# Minibinder mutations against a DUF2281 domain-containing protein

The target is a DUF2281 domain-containing protein.

Target sequence: MNKENASKLWKMIQEAGLYLLGQLPSHPNHPKGRNPYAHVALCVKEKFGNSYKDIPDEKFQEVVDYINFLKENPS

Starting binder: MSEKARELRRYLRQQAPIMMRGIPEAARKILNIIDRAVAELLRSGKPFSEDDIIDKTIDLLIEDLAKHNGPVGAGYFLFISFLEEVLEQQ

Predicted starting complex, target first:
Amino acid sequence: MNKENASKLWKMIQEAGLYLLGQLPSHPNHPKGRNPYAHVALCVKEKFGNSYKDIPDEKFQEVVDYINFLKENPS
Amino acid sequence: MSEKARELRRYLRQQAPIMMRGIPEAARKILNIIDRAVAELLRSGKPFSEDDIIDKTIDLLIEDLAKHNGPVGAGYFLFISFLEEVLEQQ
């Protein structure tokens, strides 16, 4: 992904993590609570097979849509 | 590796303890990850740039994020944000 779009996606991941702060349900692998920033970044990586910066530019809008989905569906 | 790549590695290794001074475990792990990024690039046998060091370091930090839910994970997030700013200026 080009530098401009990668920077934009990272800023969106930051914003989504801040929005989710304290809203993620507990998980056995995270007994002290969950890191919403790690959650968003890793969900994107799992969904698209690459970290945000390595996803093809033609998928930029799909990544944006998925980040917005994660904000609305804390899991 | 190039002189610029050596200078960048040194710079990142200097900044990590400064940025993580409240989270010494994060500083230690980030230094290790920077060294791993350079080592993996060297092992590939192909020439690489400053941008490649930054890109690889971000990849390794994100990969390790899954293991860290507390202050270390917050430290990784902060350092990735710093690395993205450095990359934008390249």

All structures here are modeled, so read every effect on binding as a prediction rather than a measurement.

## Lysine in place of Ile80

With lysine in place of Ile80, the binder is predicted to bind the target less readily. The mutation puts a charge at a hydrophobic position in the binder's fourth helix. Neither version can be placed reliably on the target, so contacts offer no explanation. The starting sequence remains the working design, the one each mutant is built from and compared with.

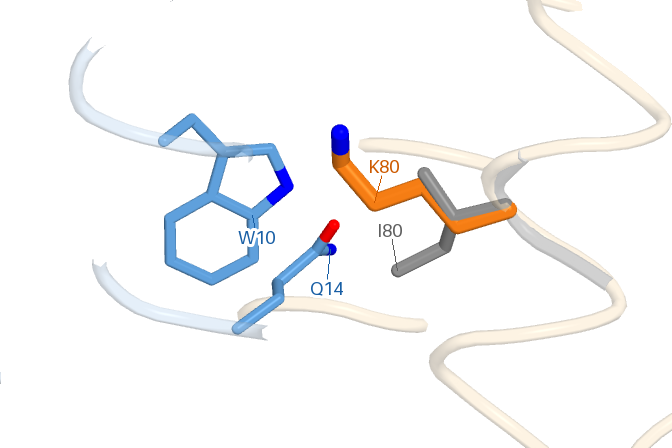
Binder Ile80 (gray) and its lysine replacement (orange) with target Trp10 and Gln14 (blue), the old binder laid onto the new pose. Here and below, any dashes link polar atoms that lie close in one sampled model; a bond that most other predictions lack is treated as absent in the text.

## Lysine in place of Leu65

Carrying lysine in place of Leu65, in its third helix, the binder is expected to attach less firmly. Its position on the target is uncertain before and after. Burying a charge is costly, which may matter if this leucine is normally shielded from water.

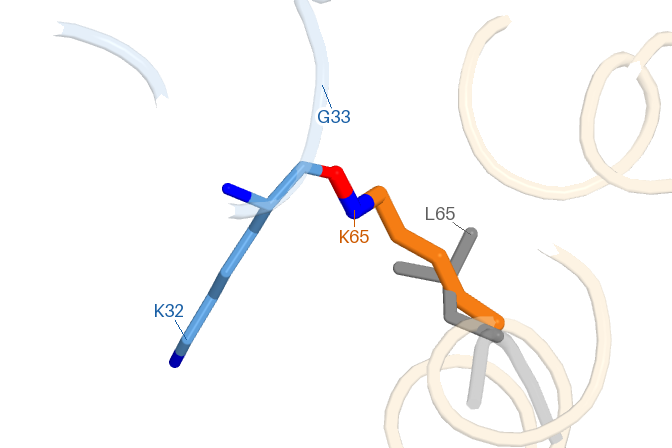
Lysine in place of Leu65, with target Lys32 and Gly33 and the old binder superimposed on the new pose.

## Valine in place of Ile62

Taken on its own, valine in place of Ile62 appears binding-neutral in the prediction. Valine is one carbon smaller but keeps this third-helix position branched and hydrophobic. That resemblance may be enough, though neither model gives dependable contacts. Isoleucine stays.

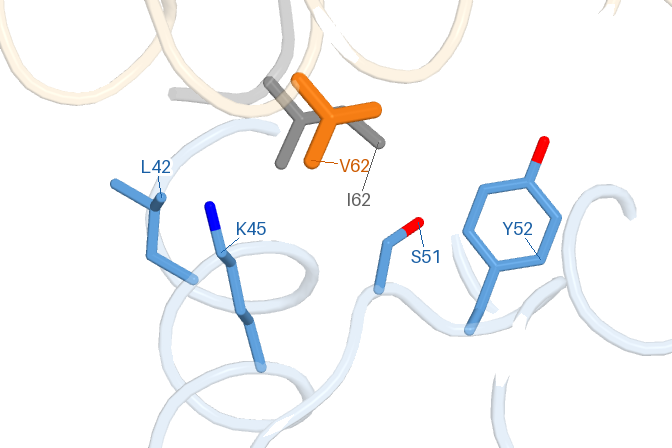
Valine in place of Ile62, with target Leu42, Lys45, Ser51 and Tyr52.

## Tryptophan in place of Asp55

With tryptophan in place of Asp55, the binder is predicted to bind about as before. Trading a small acid for a large aromatic ring in the third helix leaves the binding arrangement unresolved, and the mutation is not kept.

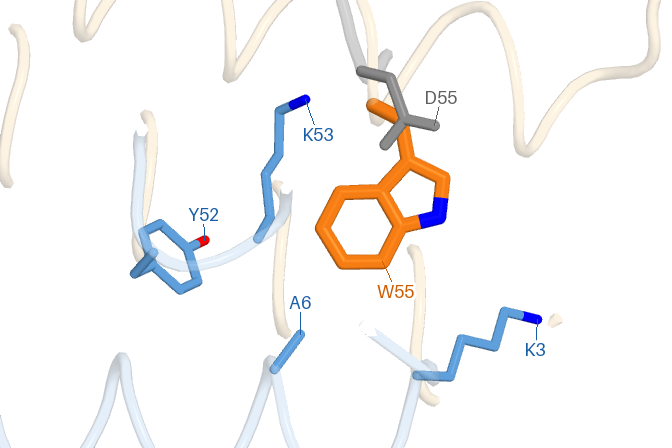
Tryptophan in place of Asp55, with target Lys3, Ala6, Tyr52 and Lys53.

## Threonine in place of Ala66

Carrying threonine in place of Ala66, the binder is expected to attach with roughly equal firmness. The third helix gains a hydroxyl and a little bulk, but still has no clear placement against the target. The working design keeps alanine.

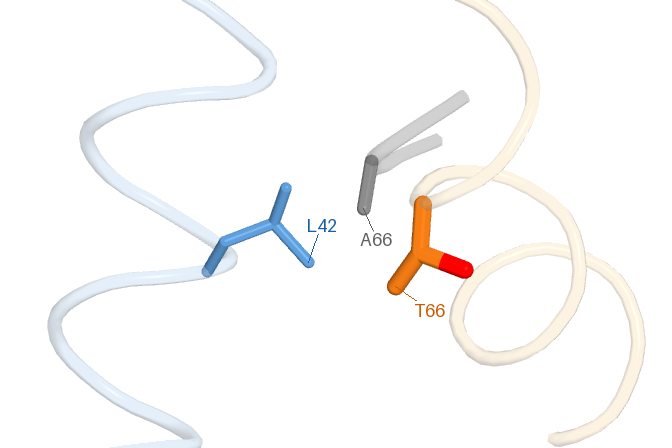
Threonine in place of Ala66, with target Leu42.

## Threonine in place of Asn69

By itself, threonine in place of Asn69 makes little difference to predicted binding. One small polar residue replaces another in a binder loop, plausibly a mild change, although the contacts of both are uncertain. Asparagine stays.

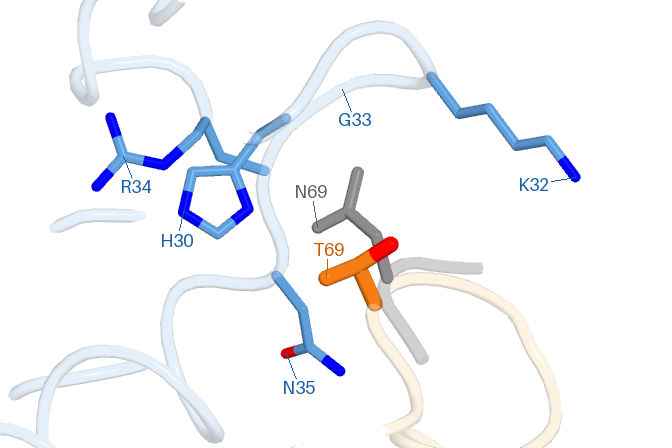
Threonine in place of Asn69, with target His30, Lys32, Gly33, Arg34 and Asn35.

## Tryptophan in place of Glu84

Given tryptophan in place of Glu84, the modeled binder engages the target much as before. The models do not settle what either side chain touches from this fourth-helix position. A large ring brings no evident benefit in this design and is not carried forward.

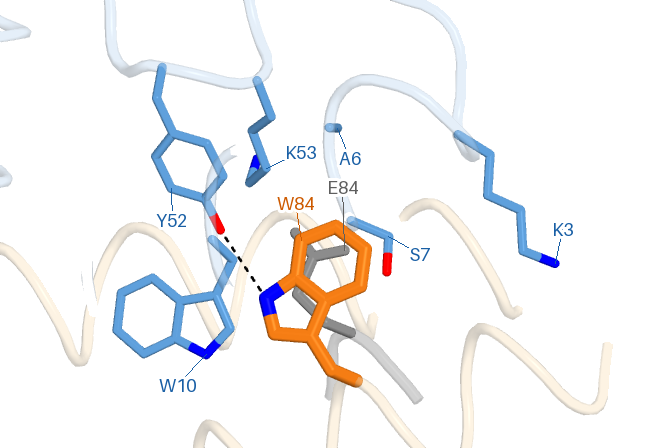
Tryptophan in place of Glu84, with target Lys3, Ala6, Ser7, Trp10, Tyr52 and Lys53.

## Isoleucine in place of Leu65

Carrying isoleucine in place of Leu65, the binder is predicted to hold on about as firmly. There is no trustworthy interface to inspect, but isoleucine preserves the size and hydrophobicity of leucine, which may be why it is tolerated where lysine is not. Leucine stays.

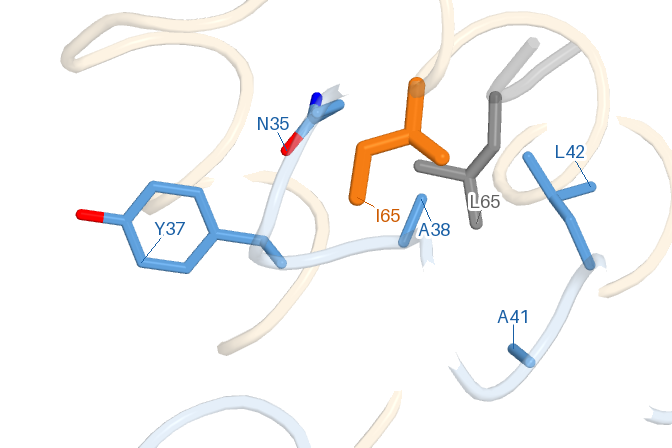
Isoleucine in place of Leu65, with target Asn35, Tyr37, Ala38, Ala41 and Leu42.

## Glutamate in place of Leu65

Taken on its own, glutamate in place of Leu65 appears to disfavor binding in the model, and it is dropped. The docking remains uncertain. Since both a positive and a negative side chain fare worse, the likely problem is lost hydrophobic character rather than the sign of the charge.

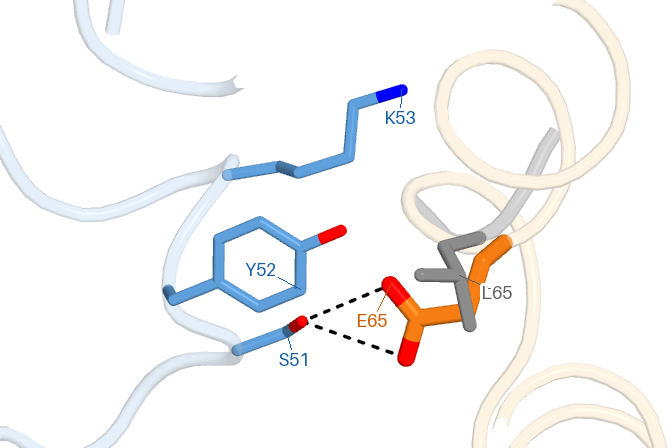
Glutamate in place of Leu65, with target Ser51, Tyr52 and Lys53 and the old binder laid onto the new pose.

## Leucine in place of Ser81

With leucine in place of Ser81, the binder is predicted to bind less readily. The fourth helix loses a hydroxyl and gains nonpolar bulk. Without a reliable complex, contacts cannot tell us which change matters. Serine stays.

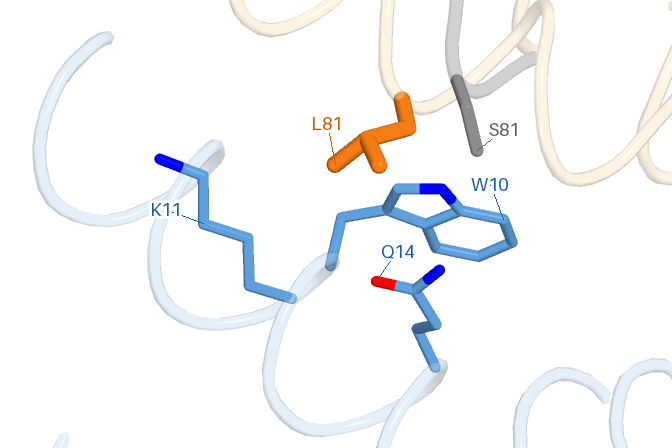
Leucine in place of Ser81, with target Trp10, Lys11 and Gln14.

## Alanine in place of Ile62

Carrying alanine in place of Ile62, the binder is expected to attach less firmly, so isoleucine is retained. Contacts are again unresolved, but the comparison with valine suggests a minimum size: this position can spare one carbon, yet seems to need more than a methyl group.

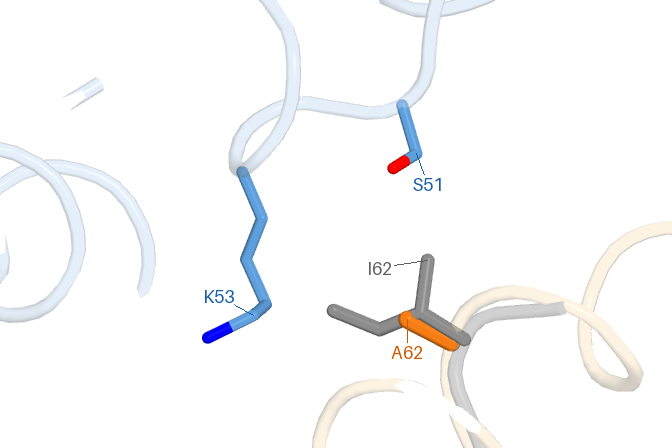
Alanine in place of Ile62, with target Ser51 and Lys53 and the old binder superimposed on the new pose.

## Glutamine in place of Ile58

On its own, glutamine in place of Ile58 is predicted to disfavor binding. A polar amide may pack less well than the hydrocarbon it replaces in the third helix, though neither model is certain enough to show this. The working design is unchanged.

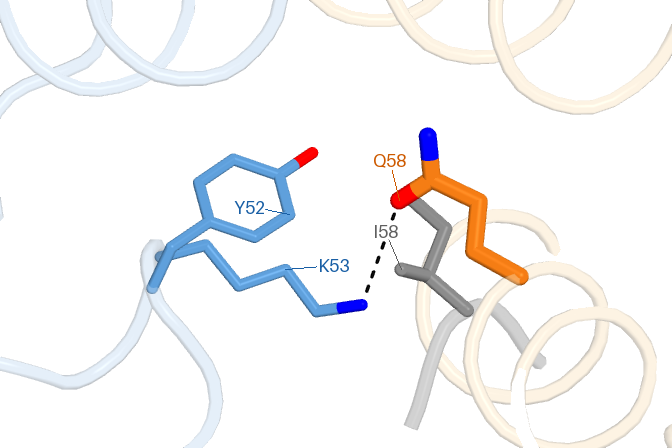
Glutamine in place of Ile58, with target Tyr52 and Lys53.

## Valine in place of Ser81

With valine in place of Ser81, the modeled binder binds less readily, and the mutant is set aside. Its placement is uncertain too. Valine is smaller than leucine and still does worse than serine, hinting that this position needs a hydroxyl, a very small side chain, or both.

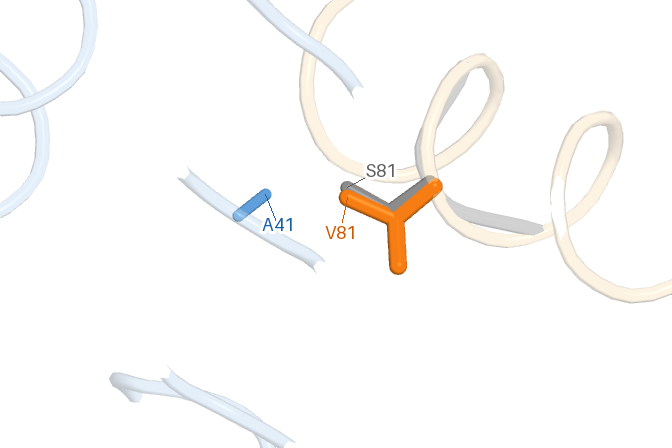
Valine in place of Ser81, with target Ala41 and the old binder laid onto the new pose.

## Serine in place of Asp55

Carrying serine in place of Asp55, the binder is expected to attach more firmly. The aspartate version has no dependable contacts, whereas this mutant takes up a defined position, with Ser55 making both backbone and side-chain hydrogen bonds to target Lys53.

Removing the negative charge is unlikely to be the whole explanation, because tryptophan removes it too without benefit. A small, neutral group that can hydrogen bond seems to suit this spot. Ser55 enters the working design.

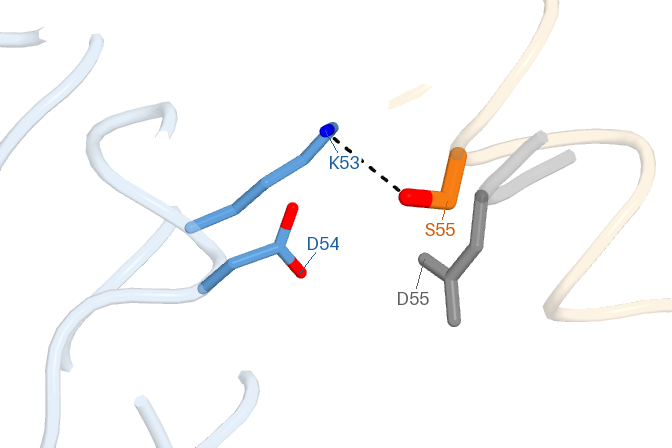
Serine in place of Asp55, with target Lys53 and Asp54.

## Histidine in place of Glu84

As a single further change, histidine in place of Glu84 appears to favor predicted binding strongly. Glutamate rests against target Trp10 and Tyr52 and hydrogen bonds to the tyrosine. Histidine does the same and also contacts target Ala6 and Ser7. Elsewhere, binder Asn69 now meets target Asn35 and binder Glu88 meets target Lys3, while binder Gln90 loses a backbone hydrogen bond to that lysine.

A compact polar ring probably fits between these helical target residues while keeping the hydrogen bond and avoiding a partly buried acid. Tryptophan's neutral result suggests that not every ring will do, although that mutant lacks Ser55. His84 joins the working design.

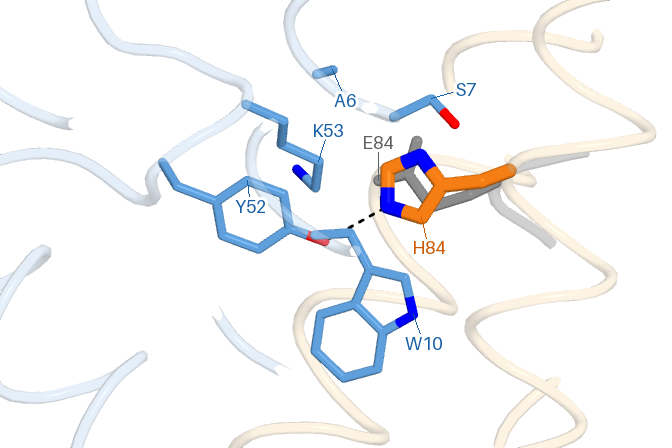
Histidine in place of Glu84, with target Ala6, Ser7, Trp10, Tyr52 and Lys53.

## Lysine in place of Leu87

With lysine in place of Leu87, the binder is predicted to bind less readily. Leucine, near the end of the fourth helix, lies against target Lys3. The new lysine keeps that contact and adds a backbone hydrogen bond, but target Lys3 loses its salt bridge with binder Asp51 and its packing with binder Glu88. A second positive charge may push it away from these acidic partners, costing more than the new bond provides. Leucine stays.

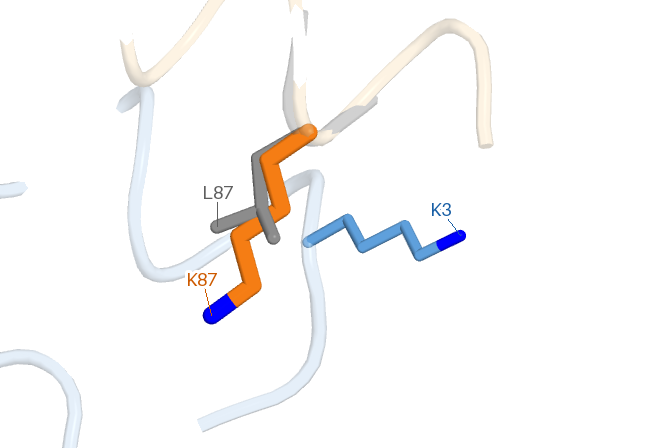
Lysine in place of Leu87, with target Lys3.

## Arginine in place of Leu65

Carrying arginine in place of Leu65, the binder is expected to attach far less firmly. Both side chains lie against target Asn35 and Ala38, but the backbone hydrogen bond to Asn35 disappears. Other packing goes as well: binder Ile62 with target Tyr52, binder Asn69 with target Asn35, and binder Phe77 with target Gln14.

Such scattered losses suggest that a long, charged side chain here shifts how the whole binder sits. This agrees with the lysine and glutamate mutants, and the working design keeps leucine.

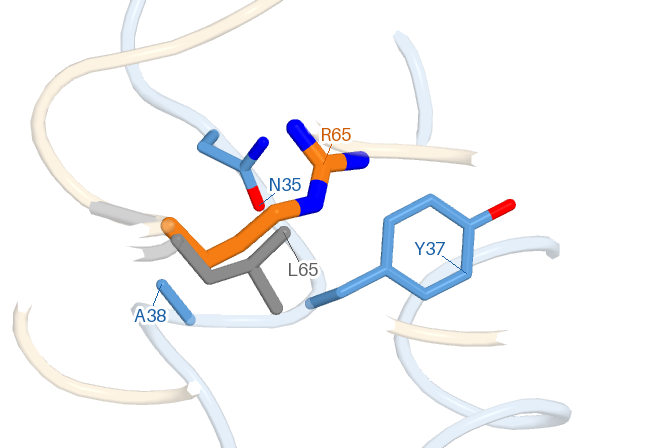
Arginine in place of Leu65, with target Asn35, Tyr37 and Ala38.

## Isoleucine in place of Phe77

Taken on its own, isoleucine in place of Phe77 appears to favor binding greatly in the model. From the fourth helix, both side chains press against target Trp10, Gln14 and Tyr37, so a change of partners does not explain the gain. One possibility is that the smaller aliphatic group fits beside the target's aromatic rings more comfortably than a rigid phenyl ring does. Ile77 is carried forward.

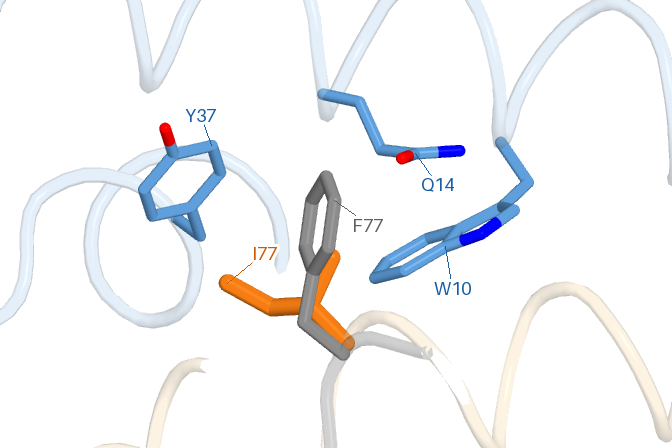
Isoleucine in place of Phe77, with target Trp10, Gln14 and Tyr37.

## Tryptophan in place of Ala66

With tryptophan in place of Ala66, the binder is predicted to bind about as before. Alanine only grazes target Asn35, Ala38 and Leu42. Tryptophan reaches target His30, and binder Asn69 gains a hydrogen bond to the backbone of target Lys32. These new contacts bring no net advantage. Together with the threonine mutant, this suggests a tolerant position at the edge of the interface, and alanine stays.

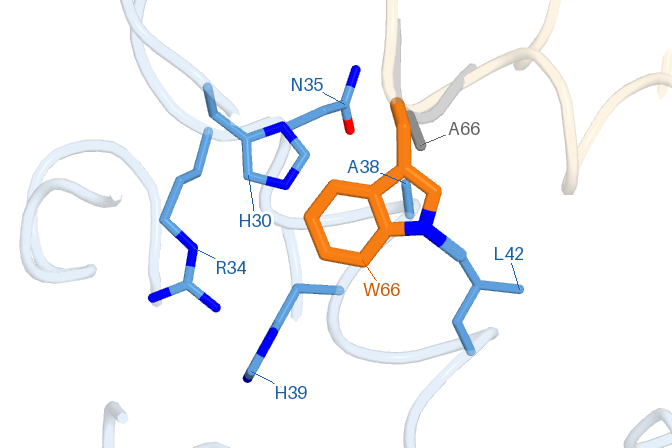
Tryptophan in place of Ala66, with target His30, Arg34, Asn35, Ala38, His39 and Leu42.

## The resulting design and what the predictions favor

The best design overall carries serine in place of Asp55, isoleucine in place of Phe77 and histidine in place of Glu84. It is predicted to bind far better than the starting binder, and its interface is modeled with confidence.

Final binder: MSEKARELRRYLRQQAPIMMRGIPEAARKILNIIDRAVAELLRSGKPFSEDDIISKTIDLLIEDLAKHNGPVGAGYILFISFLHEVLEQQ

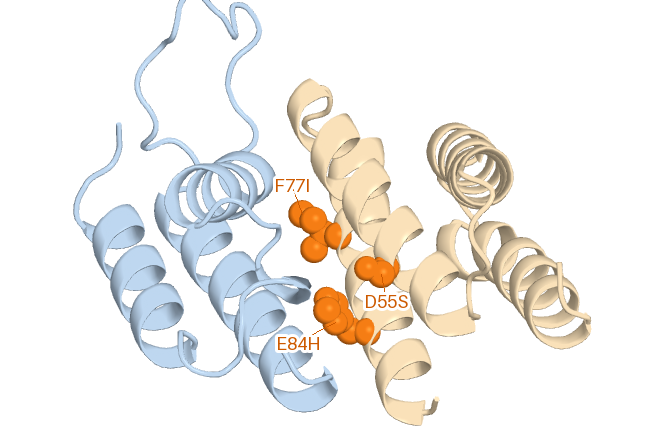
The whole final complex, with the target pale blue, the binder pale orange, and binder Ser55, Ile77 and His84 as orange spheres.

The predictions favor a binder that meets this target with two helices. In the fourth, modestly sized side chains surround target Trp10. Binder Ile77 and Ile80 supply aliphatic packing, Ser81 hydrogen bonds to target Trp10 and Gln14, and His84 combines packing with a hydrogen bond to target Tyr52. The bonds made by Ser81 may explain why leucine and valine are poor substitutes.

In the third helix, the predictions favor a strip of medium-sized hydrophobic residues. Binder Ile58 lies against target Lys53, binder Ile62 against target Ala41, Leu42 and Tyr52, and binder Leu65 against target Asn35, Tyr37 and Ala38. Beside this strip, position 55 does best with a small, neutral hydrogen-bonding group. Binder Asp51, Asp59 and Glu63 form salt bridges with target Lys3, Lys53 and Lys45, respectively, although no mutant tests these acids directly, and Asp59 also sits near the like charge of target Asp54.

The changes to avoid in the binder are a charge of either sign at 65, lysine at 80 or 87, glutamine at 58, trimming 62 to alanine, and nonpolar bulk at 81. Large aromatics offer no predicted gain at 55, 66 or 84, and phenylalanine is far less favorable than isoleucine at 77. Overall, the predictions favor closely fitting aliphatic side chains at 58, 62, 65, 77 and 80, with compact hydrogen-bonding ones at 55, 81 and 84.